A minibinder for a Comamonas MarR family regulator, substitution by substitution

A tryptophan, set among the aliphatic side chains of neighbouring helices, marked the site on this target, a DNA-binding MarR family transcriptional regulator from Comamonas. The binder was a 66-residue minibinder. Every structure and every change in binding described here came from computation, and none was measured.

Target sequence: MTDSHQEKTASAGEDQEALAGGFPEIEAIRPVDFPCWLMRIISTVVRAEVDRRMEPLGLTQAQWIPVLHLASGKAHTSADLARRTLQTPGAMTRLVDRLVDKGIIERERSTDDRRVVSLRLTDEGLAAAMQVPDIVKGVNSAALSPLSPDELTQFHGYLRRIYEAMPNTLSVDMCLPQDGCASEATDNSDNSDNSDNTAHQPGKERAL

Starting binder sequence: PYNFSDSQESARRYAKLLDGWLNFQLGFDFDEDDDLSDDKYEGETFTPVQREFLRRMAKALLEPPQ

The two are predicted to dock like this:
Amino acid sequence: MTDSHQEKTASAGEDQEALAGGFPEIEAIRPVDFPCWLMRIISTVVRAEVDRRMEPLGLTQAQWIPVLHLASGKAHTSADLARRTLQTPGAMTRLVDRLVDKGIIERERSTDDRRVVSLRLTDEGLAAAMQVPDIVKGVNSAALSPLSPDELTQFHGYLRRIYEAMPNTLSVDMCLPQDGCASEATDNSDNSDNSDNTAHQPGKERAL
Amino acid sequence: PYNFSDSQESARRYAKLLDGWLNFQLGFDFDEDDDLSDDKYEGETFTPVQREFLRRMAKALLEPPQ
């Protein structure tokens, strides 16, 4: 035993506290001290604040997402909504029932095919949906308000640099929700050829 | 520049933006296959109210806070 006698137990009290304090970096190791943890925290908090500000509209967790799909014209039936929200048809039916009871959505059965039930926003539902842009803008502005305009520009540039250096791990159309932007870049001298399309999101295997 | 057009073509772009943003809010990646958006938006026609909603959402998502 080499002395390690340590009997540890010894004392547990002190030595452990010293060892706990021997993690001095534990006091310096908090999620906010690591950029990637912090990015995830910020994203989570921002989304939670959007949810919270939707409550006065009567749109509780998850309810405002289907409403926005209807307001955009991208969904017309409960099946469209279920698919876009990854809900089972039964769960979406119950959610739609609650929105109908709140006067936000109304159902219409097609006179051409009774199995088709179309959904649309009522005037009240549309009015609620039209408040959402301001809510989202307000949350984003509050979250970014500690940064000056120049700092925000620089921060955005850091984020973009990190994103673009990723090895195409995302087969994402989403980085170009406005696909047009990719098509015009060729013309610029500063073009972003660096990002060669070929490797972009291939679905290649990255395998994963 | 900073104007967000009220055309049908712009509305289709705003709709794709919103669709991606809503999917991201749900925490999943949907592109199971394309069916998500590519051709669905082509030729899509939006009412004036839908275009105004889409334009306001696009502004909310894309304009820096000022």

In the starting model, the binder's first helix laid W21 and Q25 against that tryptophan, target W64. Binder L22 and L26 met target I65, and binder D19 formed a salt bridge with target R84. The second helix spread V49, F53, M57 and A60 along the target from L126 to K137. Each round altered the best design so far and was compared with it.

Round 1 tried N23E, for which the model expected essentially unaltered binding. Binder N23, on the first helix, had only grazed target R84, and the glutamate found no lasting partner. An acid near an arginine did not produce a salt bridge here, and the starting design stood.

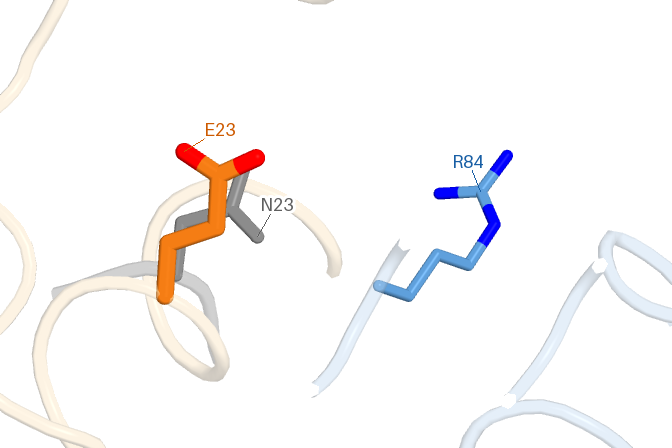
Binder N23E near target R84, with the old side chain in gray, the new one in orange and the target in blue. Here and below, any dashes link polar atoms that lie close in one sampled model; a bond that most other predictions lack is treated as absent in the text.

In round 2, D34K pushed predicted binding upward. The aspartate in this binder loop had made no steady contact, whereas the lysine lay against target R84 and hydrogen bonded to its backbone. Lysine's reach and its ability to donate to a carbonyl probably outweighed the like charges. The pose also shifted, bringing binder W21 onto target V50, and K34 was kept.

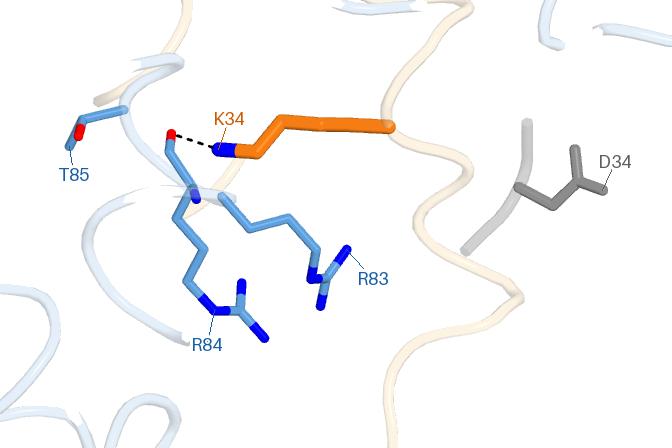
D34K beside target R83, R84 and T85, with the old binder laid onto the new pose.

Round 3 paired D19Q with R56P, leaving a far weaker binder by prediction. Binder D19 had held the salt bridge to target R84, while binder R56 had rested on target P133 and hydrogen bonded to the backbone of M130. The variant could not be placed reliably. Losing the charge pair or putting proline into the second helix could each have done the damage, and both were discarded.

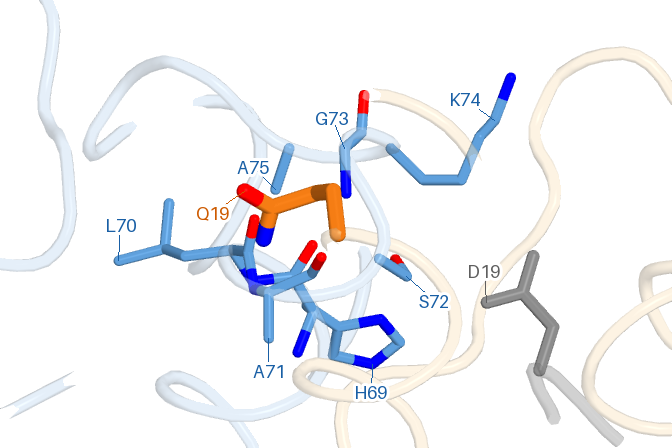
D19Q with the target stretch from H69 to A75, the variant laid onto the earlier design's pose.

The L26Q variant of round 4 was predicted to gain affinity. At the end of the binder's first helix, leucine had touched target I65 and T85, and glutamine retained only I65. As the pose moved, binder E44 traded a salt bridge with target K74 for a hydrogen bond to H76, and binder R56 lost its bond to target M130. These contacts did not clearly explain the gain. Q26 was carried forward.

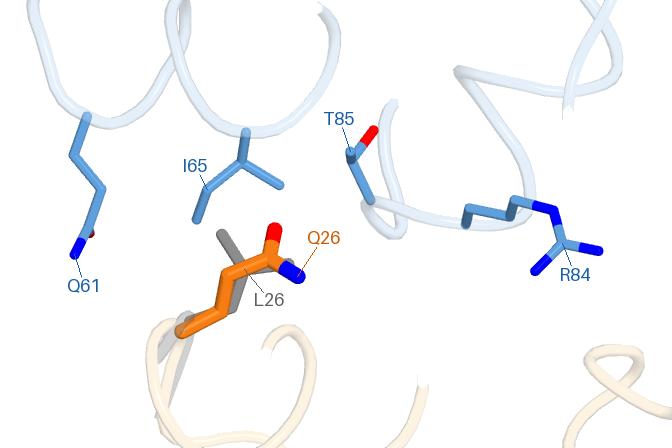
L26Q among target Q61, I65, R84 and T85.

In round 5, F28I left computed affinity about where it was. Both side chains sat against target T85 and L86, suggesting that this loop position could make its nonpolar contact without a ring. Binder F24 came to lie on target R47 as binder Q25 lost a hydrogen bond to that residue's backbone. The substitution was not adopted in this round.

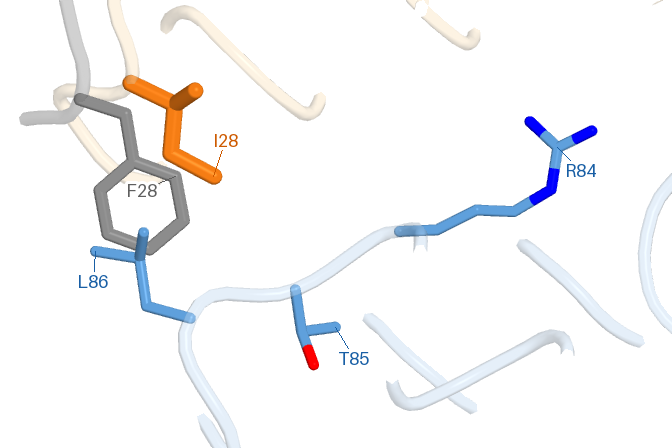
F28I next to target R84, T85 and L86.

For the D29P variant in round 6, the modelled strength of binding persisted. Neither residue at this loop position held on to the target. Contacts lost elsewhere, including binder F30 on target V172 and binder E44 with target H76, carried no evident net cost. The best design so far stayed as it was.

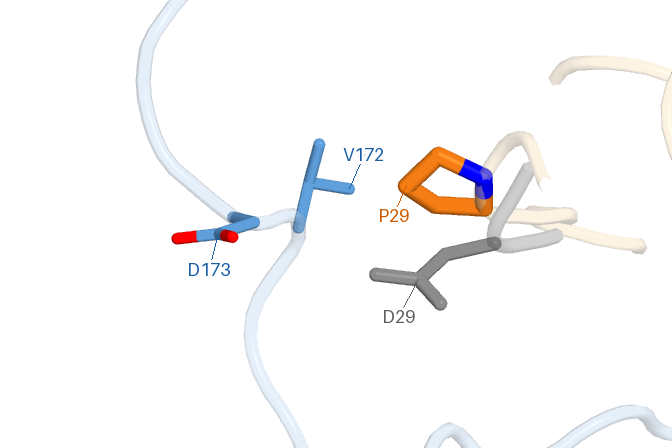
D29P near target V172 and D173, with the old binder superimposed on the new pose.

Given S5E in round 7, the model expected much the same binding. The position lay in the binder's N-terminal loop, where neither serine nor glutamate engaged the target, so the added charge presumably had nothing to act on. S5 remained.

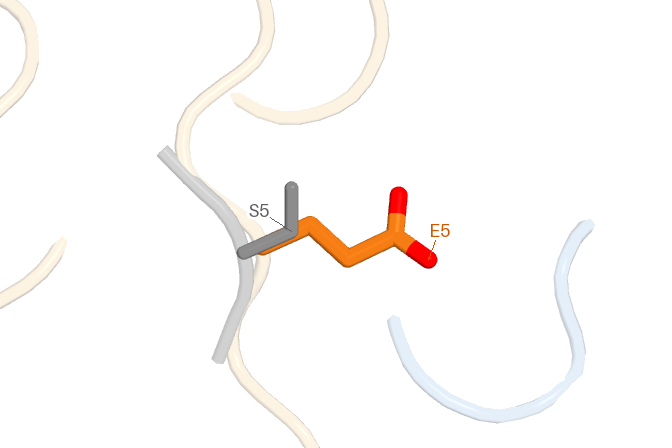
S5E on the binder, with no target residue close enough to be drawn.

Round 8 combined F28I, D29P and D39E, which together moved predicted binding upward. Binder I28 touched target L86 but not T85, and loop positions 29 and 39 had no steady contacts before or after. In the shifted pose, binder Q26 hydrogen bonded to the backbone of target R84 and binder E44 regained target K74, although binder W21 left target V50 and the hydrogen bonds around target R47 were rearranged. The first two substitutions had been neutral singly and D39E was not tried alone, so none could take the credit. All three were kept.

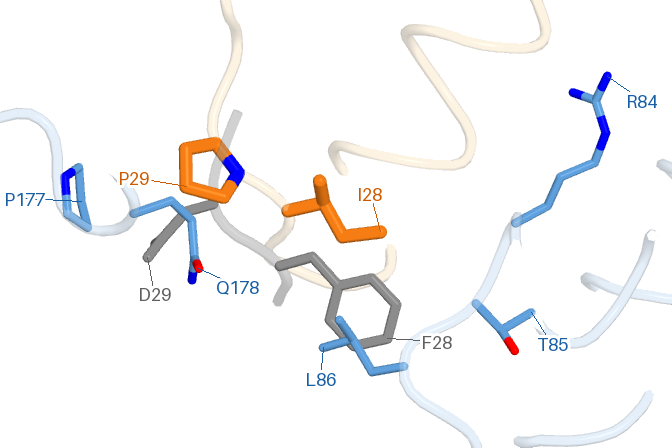
F28I and D29P with target R84, T85, L86, P177 and Q178.

In round 9, Q25S with L61F made for a weaker binder in the model. Binder Q25 had lain against target R47 and W64, with a backbone hydrogen bond to R47, and the short serine only brushed its neighbours. On the second helix, F61 made firmer contact with target V136 than leucine had. The loss at position 25 seemed the likelier cause, though it was not isolated, and neither substitution was retained.

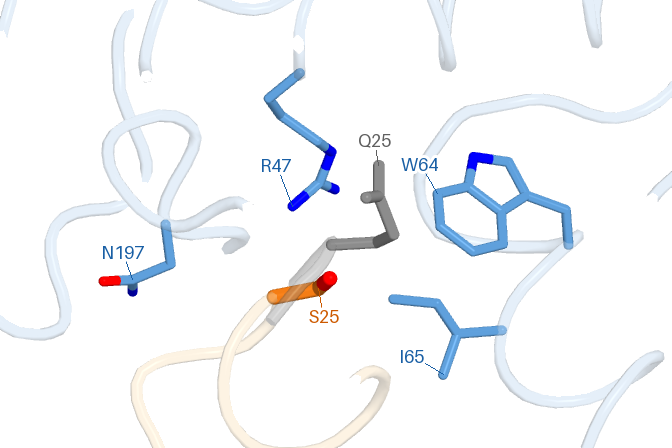
Q25S near target R47, W64 and I65.

The Q26R variant of round 10 was expected to lose a great deal of affinity. Arginine still met target I65 and T85, but its hydrogen bond went to the backbone of T85 instead of R84, and binder Q25 stopped packing against target R47. A bulky cation may have been poorly tolerated near target R47 and R84. Glutamine stayed.

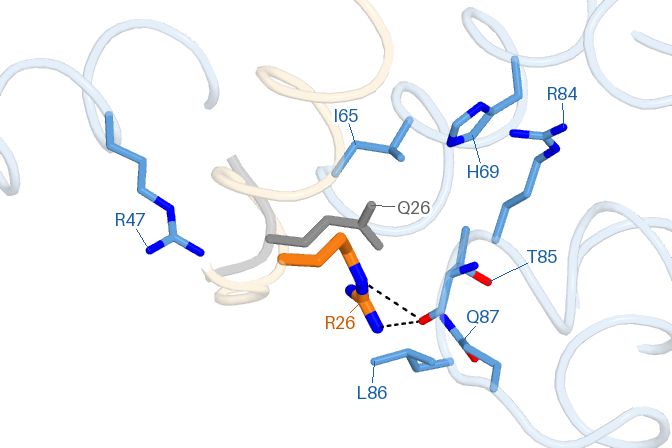
Q26R surrounded by target R47, I65, H69, R84 and T85.

In round 11, E44L spared predicted affinity without adding to it. The binder loop gave up its salt bridge with target K74, which leucine scarcely reached, and binder F46 also left that lysine. Binder D19 paired with target K74 instead, which may have compensated. E44 was retained.

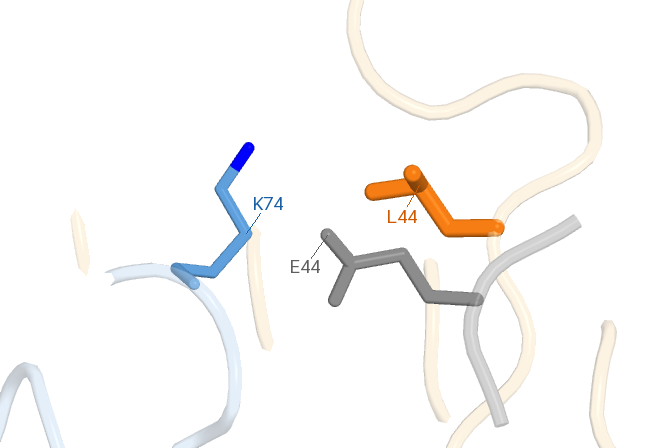
E44L beside target K74.

With N23L and Q26M in round 12, the computed strength of binding grew. Binder L23 had no steady contact, while M26 kept target I65 and T85 and gave up glutamine's hydrogen bond to the R84 backbone. The first helix resettled, with binder W21 on target V50 and binder F24 against target R47. Flexible, uncharged methionine plausibly suited this partly nonpolar spot, but the two substitutions were not separated. Both entered the best design so far.

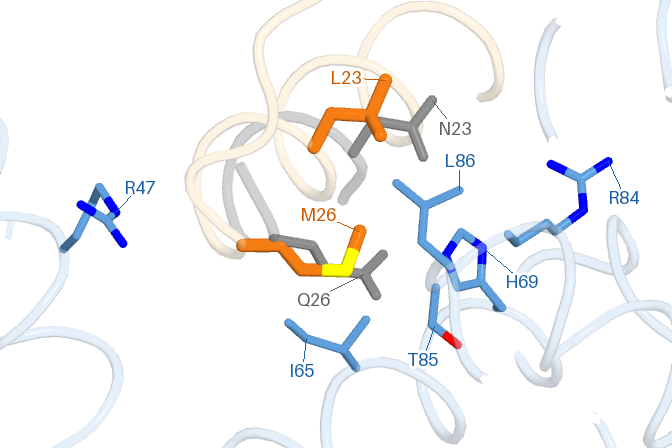
Q26M and N23L with target R47, I65, H69, R84, T85 and L86.

Given F30N in round 13, the model expected diminished binding. The phenylalanine in the binder loop had only skimmed target C175 and L176, and asparagine made equally faint contact with S171 and V172. Such light contacts explained little, although the ring may have helped shape the loop. F30 was left in place.

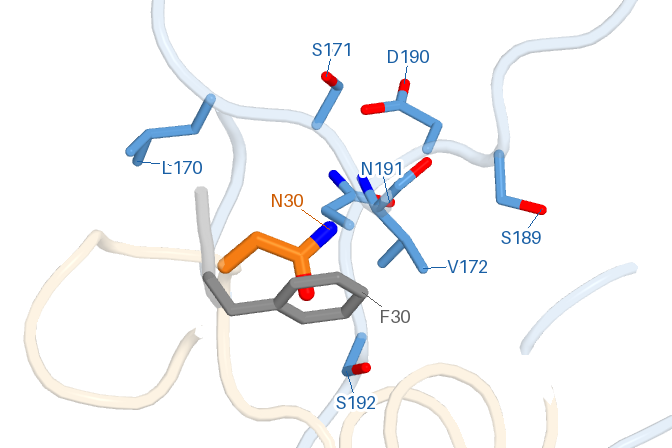
F30N near target L170, S171 and V172, with the old binder laid onto the new pose.

In round 14, L22V drove predicted binding sharply downward. From the binder's first helix, leucine had reached target I65, L68 and H69, whereas valine touched only H69, and binder Q25 lost its backbone hydrogen bond to target Q61. Valine, shorter and less suited to a helix, probably left this hydrophobic patch underfilled. It was rejected.

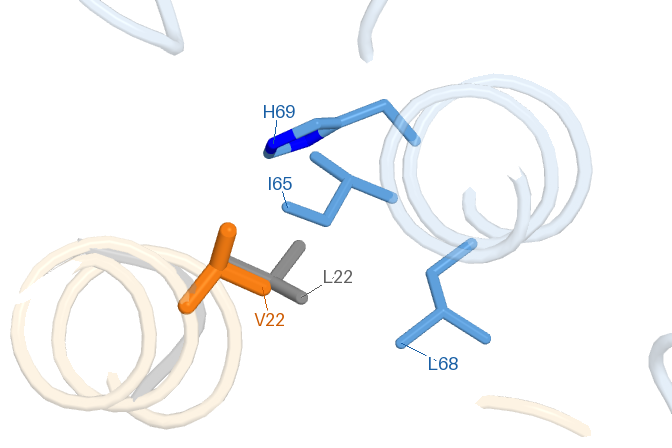
L22V facing target I65, L68 and H69, with the old binder superimposed on the new pose.

Round 15 brought V49F and L61D, and the binder came out far weaker in the prediction. On the second helix, V49 had sat against target L126, and L61 had lightly touched target V136 and N140. No dependable pose emerged for the variant. Crowding by the larger ring and a charge beside nonpolar V136 were both plausible causes, and the pair was dropped.

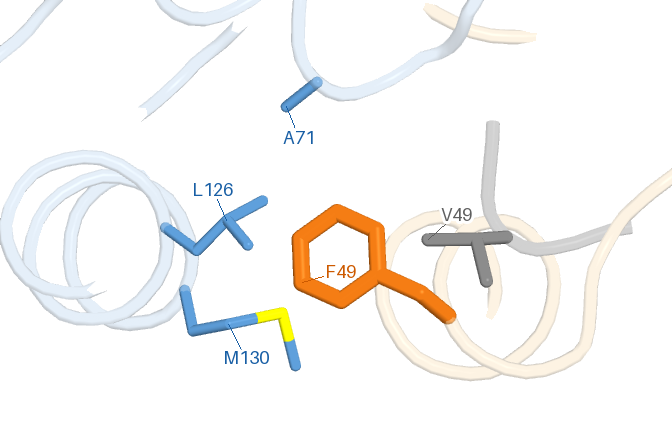
V49F with target A71, L126 and M130.

The F53I variant of round 16 was predicted to lose affinity heavily. From the binder's second helix, phenylalanine had spanned two target helices, meeting L68, A71 and S72 on one and A129 and M130 on the other. Isoleucine kept only A71 and M130, apparently too small to fill the space between them. F53 stayed.

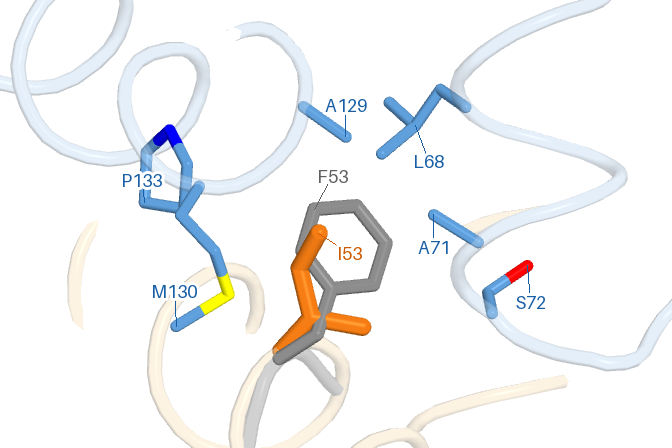
F53I among target L68, A71, S72, A129, M130 and P133, with the old binder laid onto the new pose.

In round 17, P29D compromised modelled affinity. The binder's loop proline had by then come to rest on target C175, and aspartate lost that contact. Since the opposite exchange had been neutral in round 6, when proline had no partner, its value probably depended on the surrounding sequence and pose. P29 was kept.

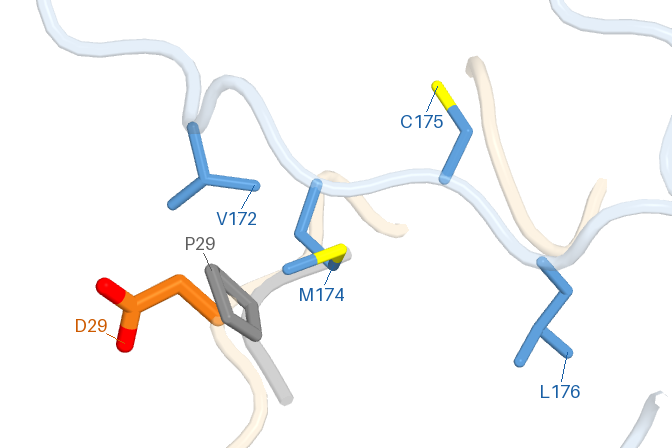
P29D near target V172, M174, C175 and L176.

The best design overall was that of round 12, which differed from the start by N23L, L26M, F28I, D29P, D34K and D39E. Its predicted binding was far better than the starting design's, and its interface was modelled with confidence.

Final binder sequence: PYNFSDSQESARRYAKLLDGWLLFQMGIPFDEDKDLSDEKYEGETFTPVQREFLRRMAKALLEPPQ

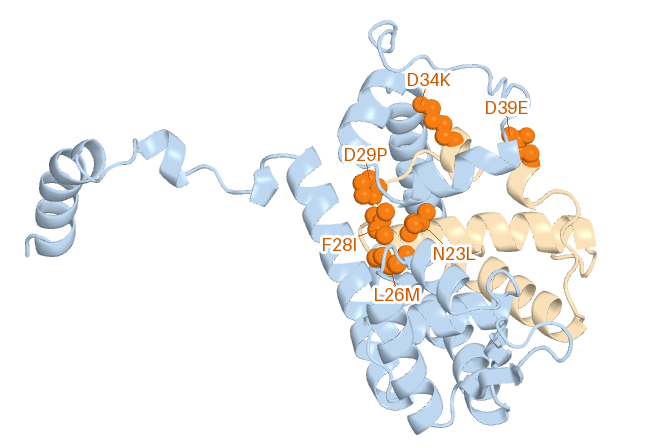
The whole final complex, with the target in pale blue, the binder in pale orange and the side chains that differ from the start as orange spheres.

Taken together, the predictions favored a binder anchored by large hydrophobic side chains: leucine at 22 against target I65, L68 and H69, and phenylalanine at 53 between the target helices bearing L68 and M130. Smaller, beta-branched replacements were very costly at both. Binder W21 and Q25 covered target W64, and binder M57, A60 and P65 extended the interface, although of these only Q25 was varied, and never alone. Position 26 did best with a flexible, uncharged side chain such as glutamine or methionine, and badly with arginine.

In the binder's long loop, the predictions favored lysine at 34 reaching the backbone of target R84, phenylalanine over asparagine at 30, and proline at 29 once it could meet target C175. Positions 5, 23, 28 and 44 tolerated the substitutions tried. On the less certain evidence of paired changes, the predictions also argued against removing the acid at 19, shortening Q25, enlarging V49, placing proline at 56 in the second helix, or putting an acid at 61 beside target V136.